The binder covers a mostly helical surface of a YbjN domain-containing protein from Cyanophyceae. Leucine, valine and alanine side chains form a nonpolar strip there, bordered by serines and charged residues, with a strand and loop at one end.

Target sequence: MRTFLADLLERLHPARSEAPSPEAVEALVEAVLESLGVEGARDESDEGVVWSLQVGSAPIEIALQTNEVLQEPTIEICAPILRLPAANLLAFYRRCLELNRIVVGCAIGVEDDVVMVAAERRLPGLDRAQFVEMLLNVASAADEFDDVLAAEFGAEKLGEEPDPPA

Starting binder, a 76-residue minibinder: MSLRDFLADIMRRAIRRLRARGEDPSEAEAALEAFESAPPDDREVDRRFLRAVEPAALILVEDDDDDDDRRRRRRR

A model of the two together, with the target as the first chain:
């Protein structure tokens, strides 16, 4: 039963007609992935829906789940790109911060020993065009930054199967 | 398989969709040619191409597929 916010949004119905429900976002994600020819696995749980997929060679996870801080559903796209390098971590983190100044709509982050590119947003205003932009921003940044950072720091890439030996 | 191959495929499919609709694909065709003519490690070209691919991807995913179906039925 619900929140004051949900009741208020219902009274502003015309302004909220563009806000998709979680169910509509789920369908939106699947339609976009199908239209772009992206194959993946869908996993449902009590916490929400997660898609695990490949965009080009980049492994990507899309999560439609309740964000614990906001207490509302969000959509997150995450691309693990590298394992942390064995040395030069201060220089490595500095470079990630520098890259974050130029990347659009996503950011480089670290969780445990995994470096990733991620973006997360709330559902109001989300449509197919914005989701496509979000997905391509993460995929392109992941592809660009894994090459740049792996070459500079000798880091192990996570997204691409190692190419056949040259 | 690579991101470059994936993006080029999206652009080619969008070009085919534009032609099928009778729309002018020449800007998308020029972008694809510039991308494929450039060295594969040219990040400036890749970045420019990604910006061109975004509207192309939208052509593939936007609600116009539903509107096209309605227009074909309405042509009567």
């Amino acid at each position: 039963m619900r929140t004051f916010l949900a009741d208020l949004l219902e009274r502003l119905h015309p302004a909220r007609s563009e806000a998709p429900s979680p169910e509509a976002v789920e369908a939106l994600v699947e339609a976009v992935l199908e239209s772009l020819g992206v194959e993946g696995a869908r996993d449902e749980s009590d916490e929400g829906v997660v898609w695990s997929l490949q965009v080009g060679s980049a492994p990507i996870e899309i999560a439609l789940q309740t964000n614990e801080v906001l207490q509302e559903p969000t959509i997150e796209i995450c691309a693990p790109i590298l394992r942390l390098p064995a040395a030069n971590l201060l220089a490595f983190y500095r470079r990630c911060l520098e890259l974050n100044r130029i990347v659009v709509g996503c950011a480089i982050g670290v969780e445990d020993d995994v470096v990733m590119v991620a973006a997360e947003r709330r559902l109001p205003g989300l449509d197919r065009a914005q989701f496509v932009e979000m997905l391509l921003n993460v995929a392109s940044a992941a592809d660009e930054f894994d090459d740049v950072l792996a070459a500079e720091f000798g880091a192990e890439k996570l997204g691409e199967e190692p190419d056949p030996p040259a | 398989m690579s991101l470059r191959d994936f993006l080029a495929d999206i652009m080619r499919r969008a070009i085919r969709r534009l032609r099928a609709r009778g729309e002018d694909p020449s800007e998308a065709e020029a972008a694809l040619e510039a991308f494929e003519s450039a060295p594969p490690d040219d990040r400036e070209v890749d970045r420019r191409f990604l910006r061109a691919v975004e509207p192309a991807a939208l052509i593939l995913v936007e609600d116009d597929d539903d509107d096209d179906d309605r227009r074909r039925r309405r042509r009567r």

Nothing here is measured; structures and outcomes are all computed.

Binder helix 1 lies against target Leu36, Val55 and the stretch from Ala139 to Asp143. Helix 3 follows the target helix running from Arg128 to Glu144. All mutations are in the binder, and each variant is built from and compared with the best design so far.

L60R replaces a helix 3 leucine that grazes target Ser35 and Leu36. The predicted verdict is destabilizing for binding, and the starting design stays. No reliable pose emerges, so it is only an inference that a charge is unwelcome beside target Leu36.

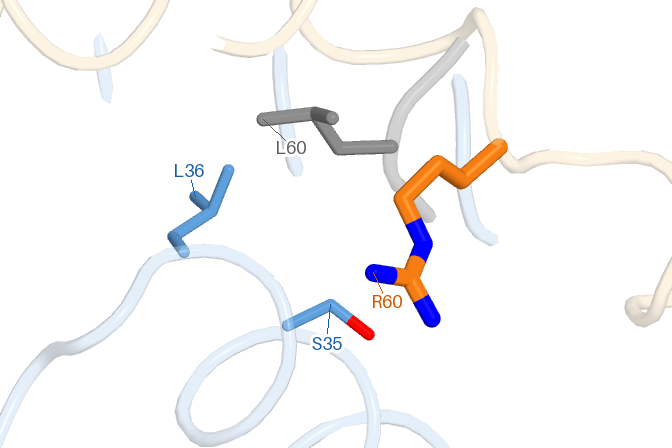
L60R laid onto the earlier design's pose near target Ser35 and Leu36, with the old side chain gray, the new one orange and target residues blue. Only one of the repeated predictions is pictured each time, with dashes for its possible hydrogen bonds; a bond that most other predictions lack is treated as absent in the text.

L7I/L50A/L60V changes binder Leu50, which rests on target Ser140, along with Leu7, which brushes target Leu136, and the lightly engaged Leu60. According to the prediction, the binder becomes far worse at holding the target, and the variant is dropped. Its placement is uncertain. Smaller or beta-branched side chains may cost packing and helix stability, but no single mutation can be blamed.

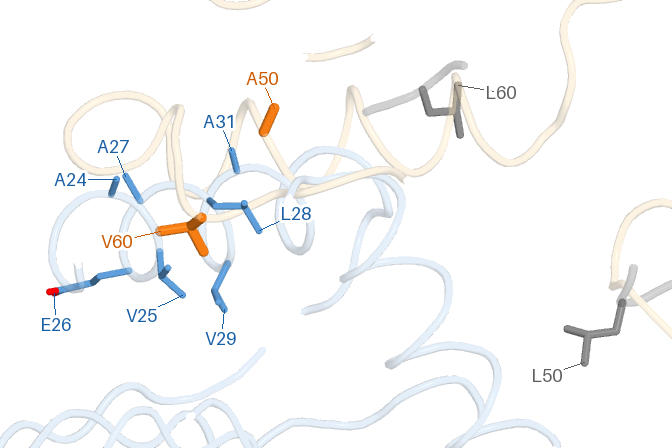
L50A and L60V laid onto the earlier design's pose, with target residues including Ala24, Leu28 and Ala31.

D63E lengthens a helix 3 aspartate that has no lasting target contact. It is expected to leave the binder about equally potent, and is not carried forward. The glutamate reaches target Arg128 and forms a salt bridge, which may gain too little in water to repay ordering a flexible side chain.

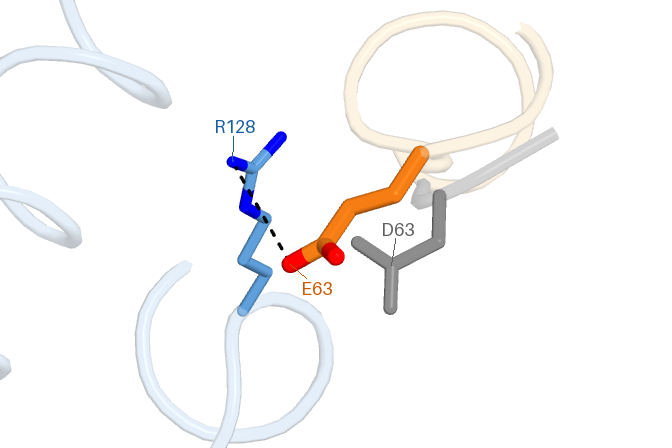
D63E with target Arg128.

E54I replaces a helix 3 glutamate that sits close to the like charge of target Glu133. The computed verdict is stabilizing for binding, making this the best design so far. The isoleucine packs against target Glu133 and Leu136. Elsewhere, binder Leu3 gains contact with target Val55, while binder Val61 loses a backbone hydrogen bond to target Arg128. The likely benefit is that nonpolar packing takes the place of repulsion.

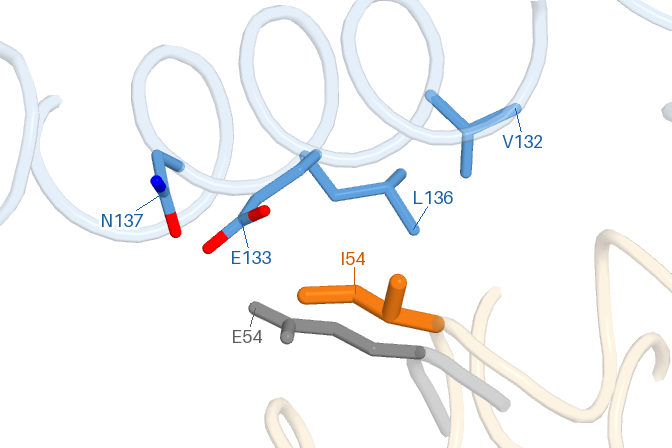
E54I with target Val132, Glu133, Leu136 and Asn137.

V61L enlarges a helix 3 valine nestled among target Val32, Ser35 and Arg128. The prediction makes the binder worse at holding the target, so valine stays. Leucine meets the same neighbors, but binder Leu3 loses target Val55. The longer side chain may nudge the whole binder out of position.

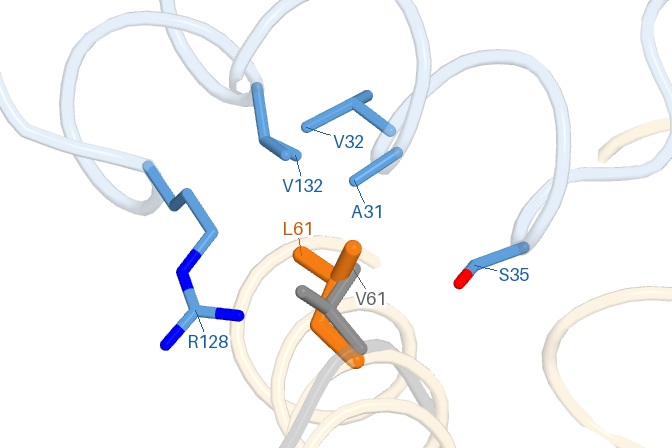
V61L with target Ala31, Val32, Ser35, Arg128 and Val132.

L3F/A57L/D66E alters both contacting helices. Binder Leu3 lies on target Val55, Ala139, Ser140 and Asp143; binder Ala57 only just reaches target Leu36 and Val132; binder Asp66 has no stable partner. The modelled result is a more potent binder, and all three mutations are carried forward.

Phe3 keeps the same target neighbors with a broader side chain, Leu57 now presses on target Leu36 and Val132, and Glu66 stays free. Binder Val61 gains target Ala31, although binder Phe6 loses target Val38 and binder Asp68 approaches the like charge of target Glu34. Fuller nonpolar packing at positions 3 and 57 is a plausible cause, with the individual shares unresolved.

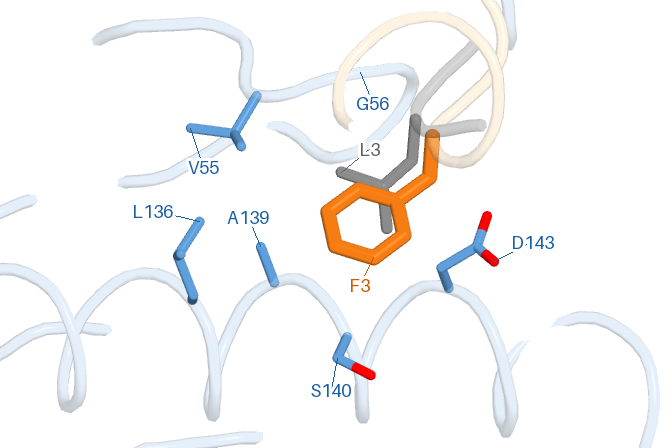
L3F with target Val55, Gly56, Leu136, Ala139, Ser140 and Asp143.

F35L/E62M/D69E involves binder Phe35 in helix 2 and Asp69 in helix 3, neither in regular contact with the target, and Glu62, which skims target Arg128. The predicted verdict is destabilizing for binding, and the variant is set aside. The new side chains add no contacts. Binder Arg43 trades its salt bridge to target Glu144 for simple packing, and binder Leu50 shifts from target Ser140 to Leu136, so the harm may be indirect.

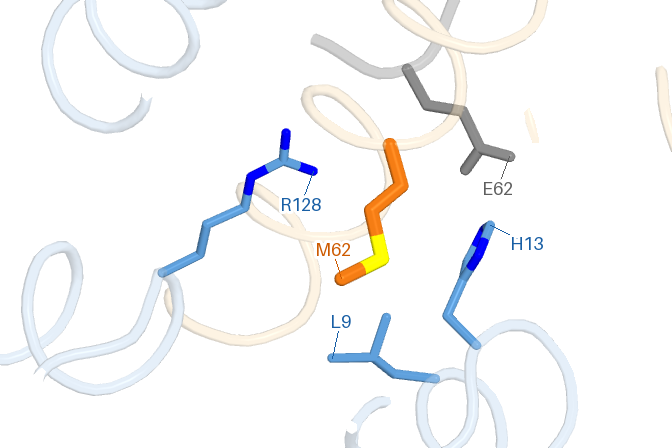
E62M with target Leu9, His13 and Arg128.

F3M/F6L/L58F changes binder Phe3, between target Val55 and the Ala139 region; binder Phe6, on target Leu36 and Val55; and binder Leu58, on target Arg128, Ala129 and Val132. By the prediction, this binder is much worse at holding the target, and it is not kept. It has no dependable pose. Losing the helix 1 rings or crowding position 58 could each contribute.

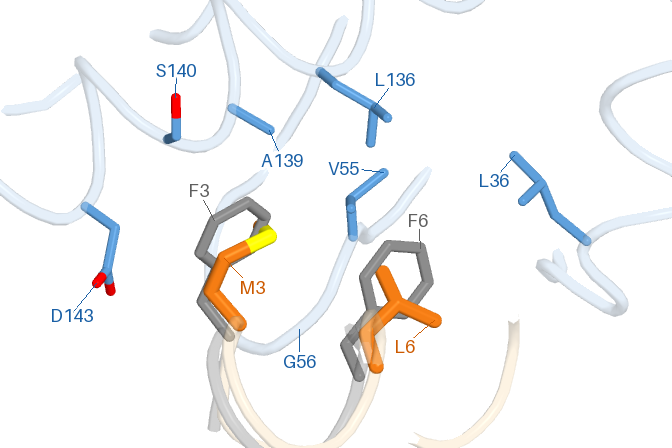
F3M and F6L with target residues including Leu36, Val55, Ala139 and Asp143.

F3V changes only the ring that spans target Val55, Ala139, Ser140 and Asp143. It is predicted to render the binder far less potent, so Phe3 stays. Valine retains target Ala139 and Asp143 but loses Val55 and Ser140, and new contacts along helix 3 do not compensate. This site appears to need enough bulk to bridge the target's strand and helix.

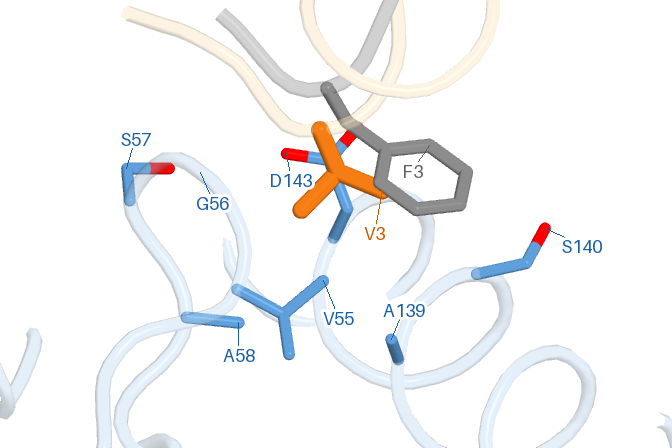
F3V with target residues including Val55, Ala139, Ser140 and Asp143.

F6M/L50Y/L60S replaces binder Phe6, on target Leu36 and Val55; binder Leu50, on target Ser140; and binder Leu60, in glancing contact with target Ser35. The computed verdict is strongly destabilizing for binding, and nothing is retained. The complex is too uncertain for contacts to explain the loss.

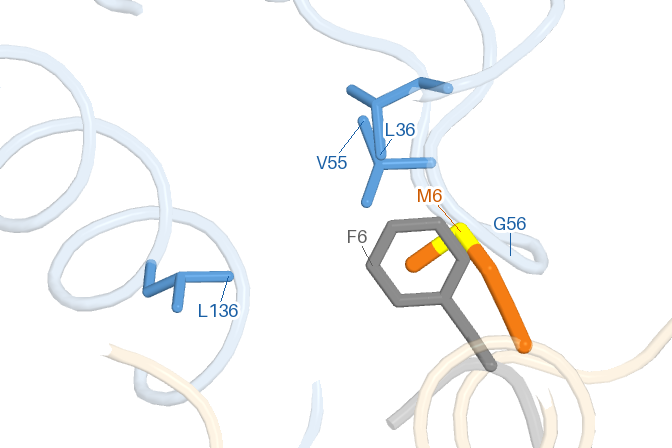
F6M with target Leu36, Val55, Gly56 and Leu136.

I10L swaps the helix 1 isoleucine lying against target Leu36 for its isomer. According to the prediction, the binder is far worse at holding the target, so isoleucine stays. Leucine still meets target Leu36, and binder Val61 even gains target Ser35. The contacts do not account for the drop, though the exact shape of the side chain may matter.

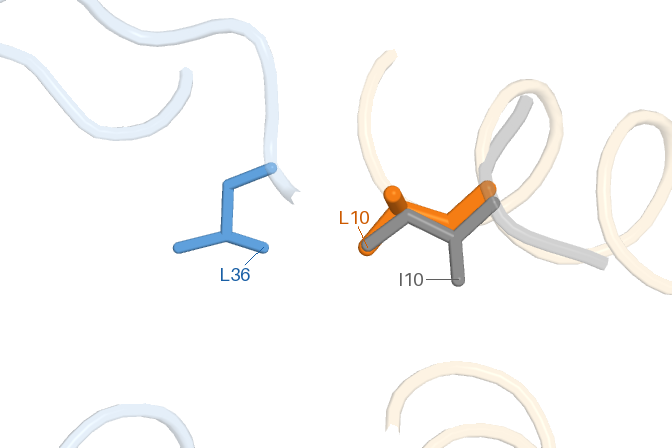
I10L with target Leu36.

F3L/F6M/I10Q rewrites the helix 1 face that covers target Leu36, Val55 and the Ala139 region. The binder is expected to be far less potent, and the variant is discarded. It cannot be placed with confidence. Removing both rings while adding a polar amide probably leaves too little nonpolar surface for this patch.

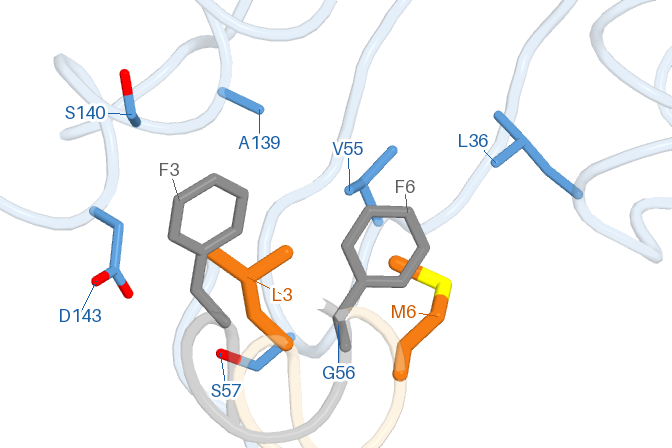
F3L and F6M with target residues including Leu36, Val55, Ser140 and Asp143.

R43Y/V61E/D64Q changes binder Arg43, salt-bridged to target Glu144; binder Val61, against target Ala31, Val32 and Arg128; and binder Asp64, hydrogen-bonded to target Ser35. The predicted verdict is heavily destabilizing for binding, and the best design so far stands.

The tyrosine rests on target Glu144 and Phe145, the glutamine adds a hydrogen bond to the backbone of target Ser35, and the glutamate pairs with target Arg128 but gives up Ala31 and Val32. Binder Leu50 and Leu58 also lose packing. The new polar contacts seem a poor exchange for the lost nonpolar ones and the original salt bridge.

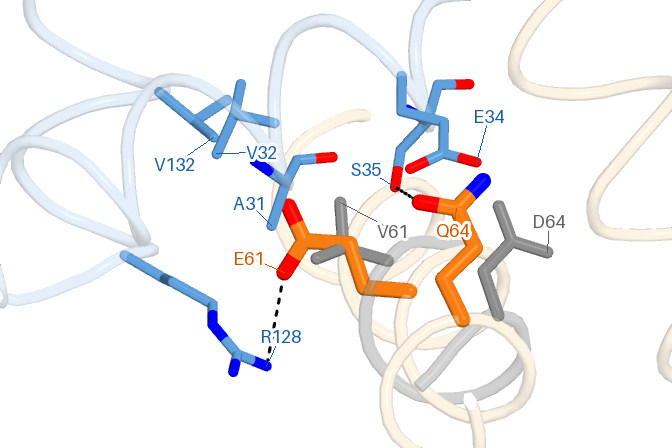
V61E and D64Q with target residues including Ala31, Val32, Ser35 and Arg128.

D46N/R51E/D69E alters helix 3 residues that have no persistent target contact. The prediction makes the binder better at holding the target, and this becomes the best design so far. The new residues are also unengaged, and binder Leu58 loses target Val132, so contacts leave the gain unexplained. Altered surface charge or helix stability is a possibility.

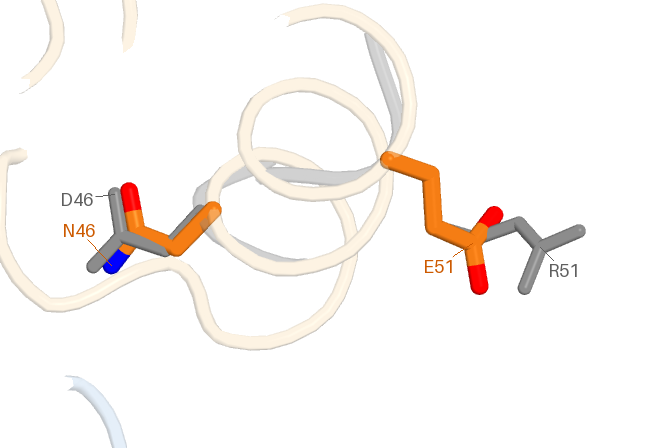
R51E and D46N, with no target residue close enough to be drawn.

I10L/V53A/V61L changes binder Ile10, on target Leu36; binder Val53, on target Leu136; and binder Val61, on target Ala31, Val32 and Arg128. The modelled binder is much less potent and is not kept. Leu10 and Ala53 now hardly reach their partners, while Leu61 exchanges target Ala31 for Ser35. I10L and V61L were each unfavorable alone, so the cost of V53A is unknown.

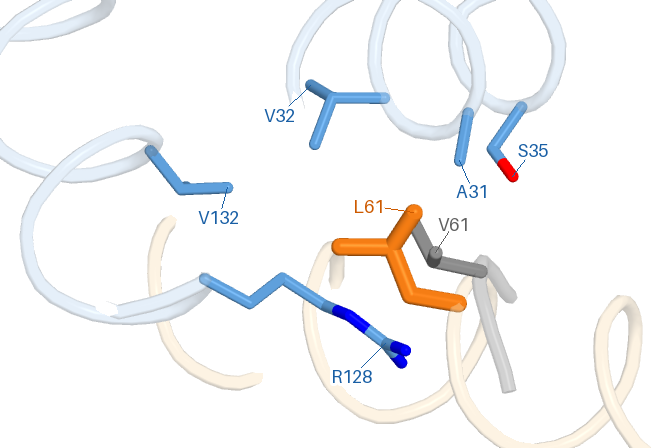
V61L with target Ala31, Val32, Ser35, Arg128 and Val132.

M1N/L50W/L58V replaces binder Met1, whose backbone bonds to that of target Ser57; binder Leu50, on target Leu136 and Ser140; and binder Leu58, on target Arg128 and Ala129. The computed verdict is sharply destabilizing for binding, and the variant is dropped. The asparagine bonds to target Asp143, while binder Ser2 takes up the backbone of target Ser57. The tryptophan loses target Leu136, and the valine trades target Arg128 for Val132. A poorer fit along helix 3 is plausible but not isolated.

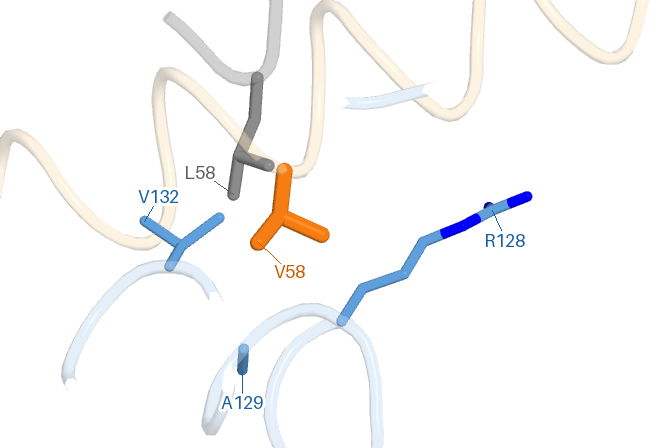
L58V with target Arg128, Ala129 and Val132.

The best design overall carries L3F/D46N/R51E/E54I/A57L/D66E/D69E. It is predicted to bind far better than the start, with a confidently modelled interface.

Final sequence: MSFRDFLADIMRRAIRRLRARGEDPSEAEAALEAFESAPPDDREVNRRFLEAVIPALLILVEDDDEDDERRRRRRR

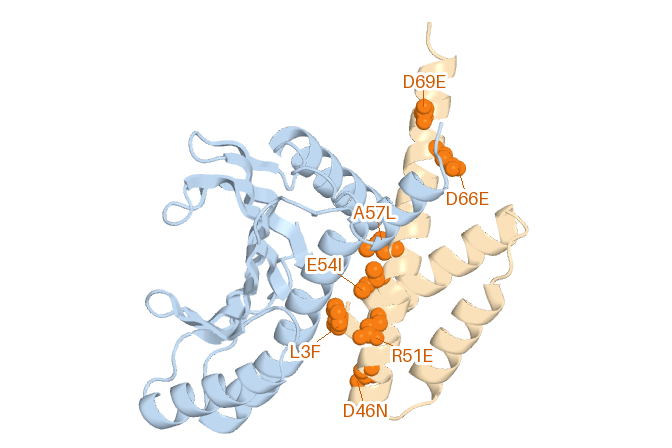
The final complex, with the target pale blue, the binder pale orange and side chains that differ from the start as orange spheres.

The predictions favor a closely fitted nonpolar face built from two binder helices. On helix 1, they favor a large ring at position 3 bridging target Val55 and the Ala139 region, and isoleucine at 10 on target Leu36. Binder Phe6 lies between them, and every variant replacing it fares badly, though always with other mutations. On helix 3, they favor an uncharged aliphatic side chain at 54 beside target Glu133 and a compact valine at 61. Leucines at 50, 57, 58 and 60 complete the face, on evidence mostly from combined mutations. At the rim, binder Arg43, Asp64 and Asp65 pair with target Glu144, Ser35 and Arg128, respectively.

The predictions disfavor an acid facing target Glu133, a small side chain at 3, arginine at 60, and even the conservative switch to leucine at 10 or 61. Added salt bridges to target Arg128 bring no predicted gain in the variants that form them, and appear to be no substitute for well-fitted packing.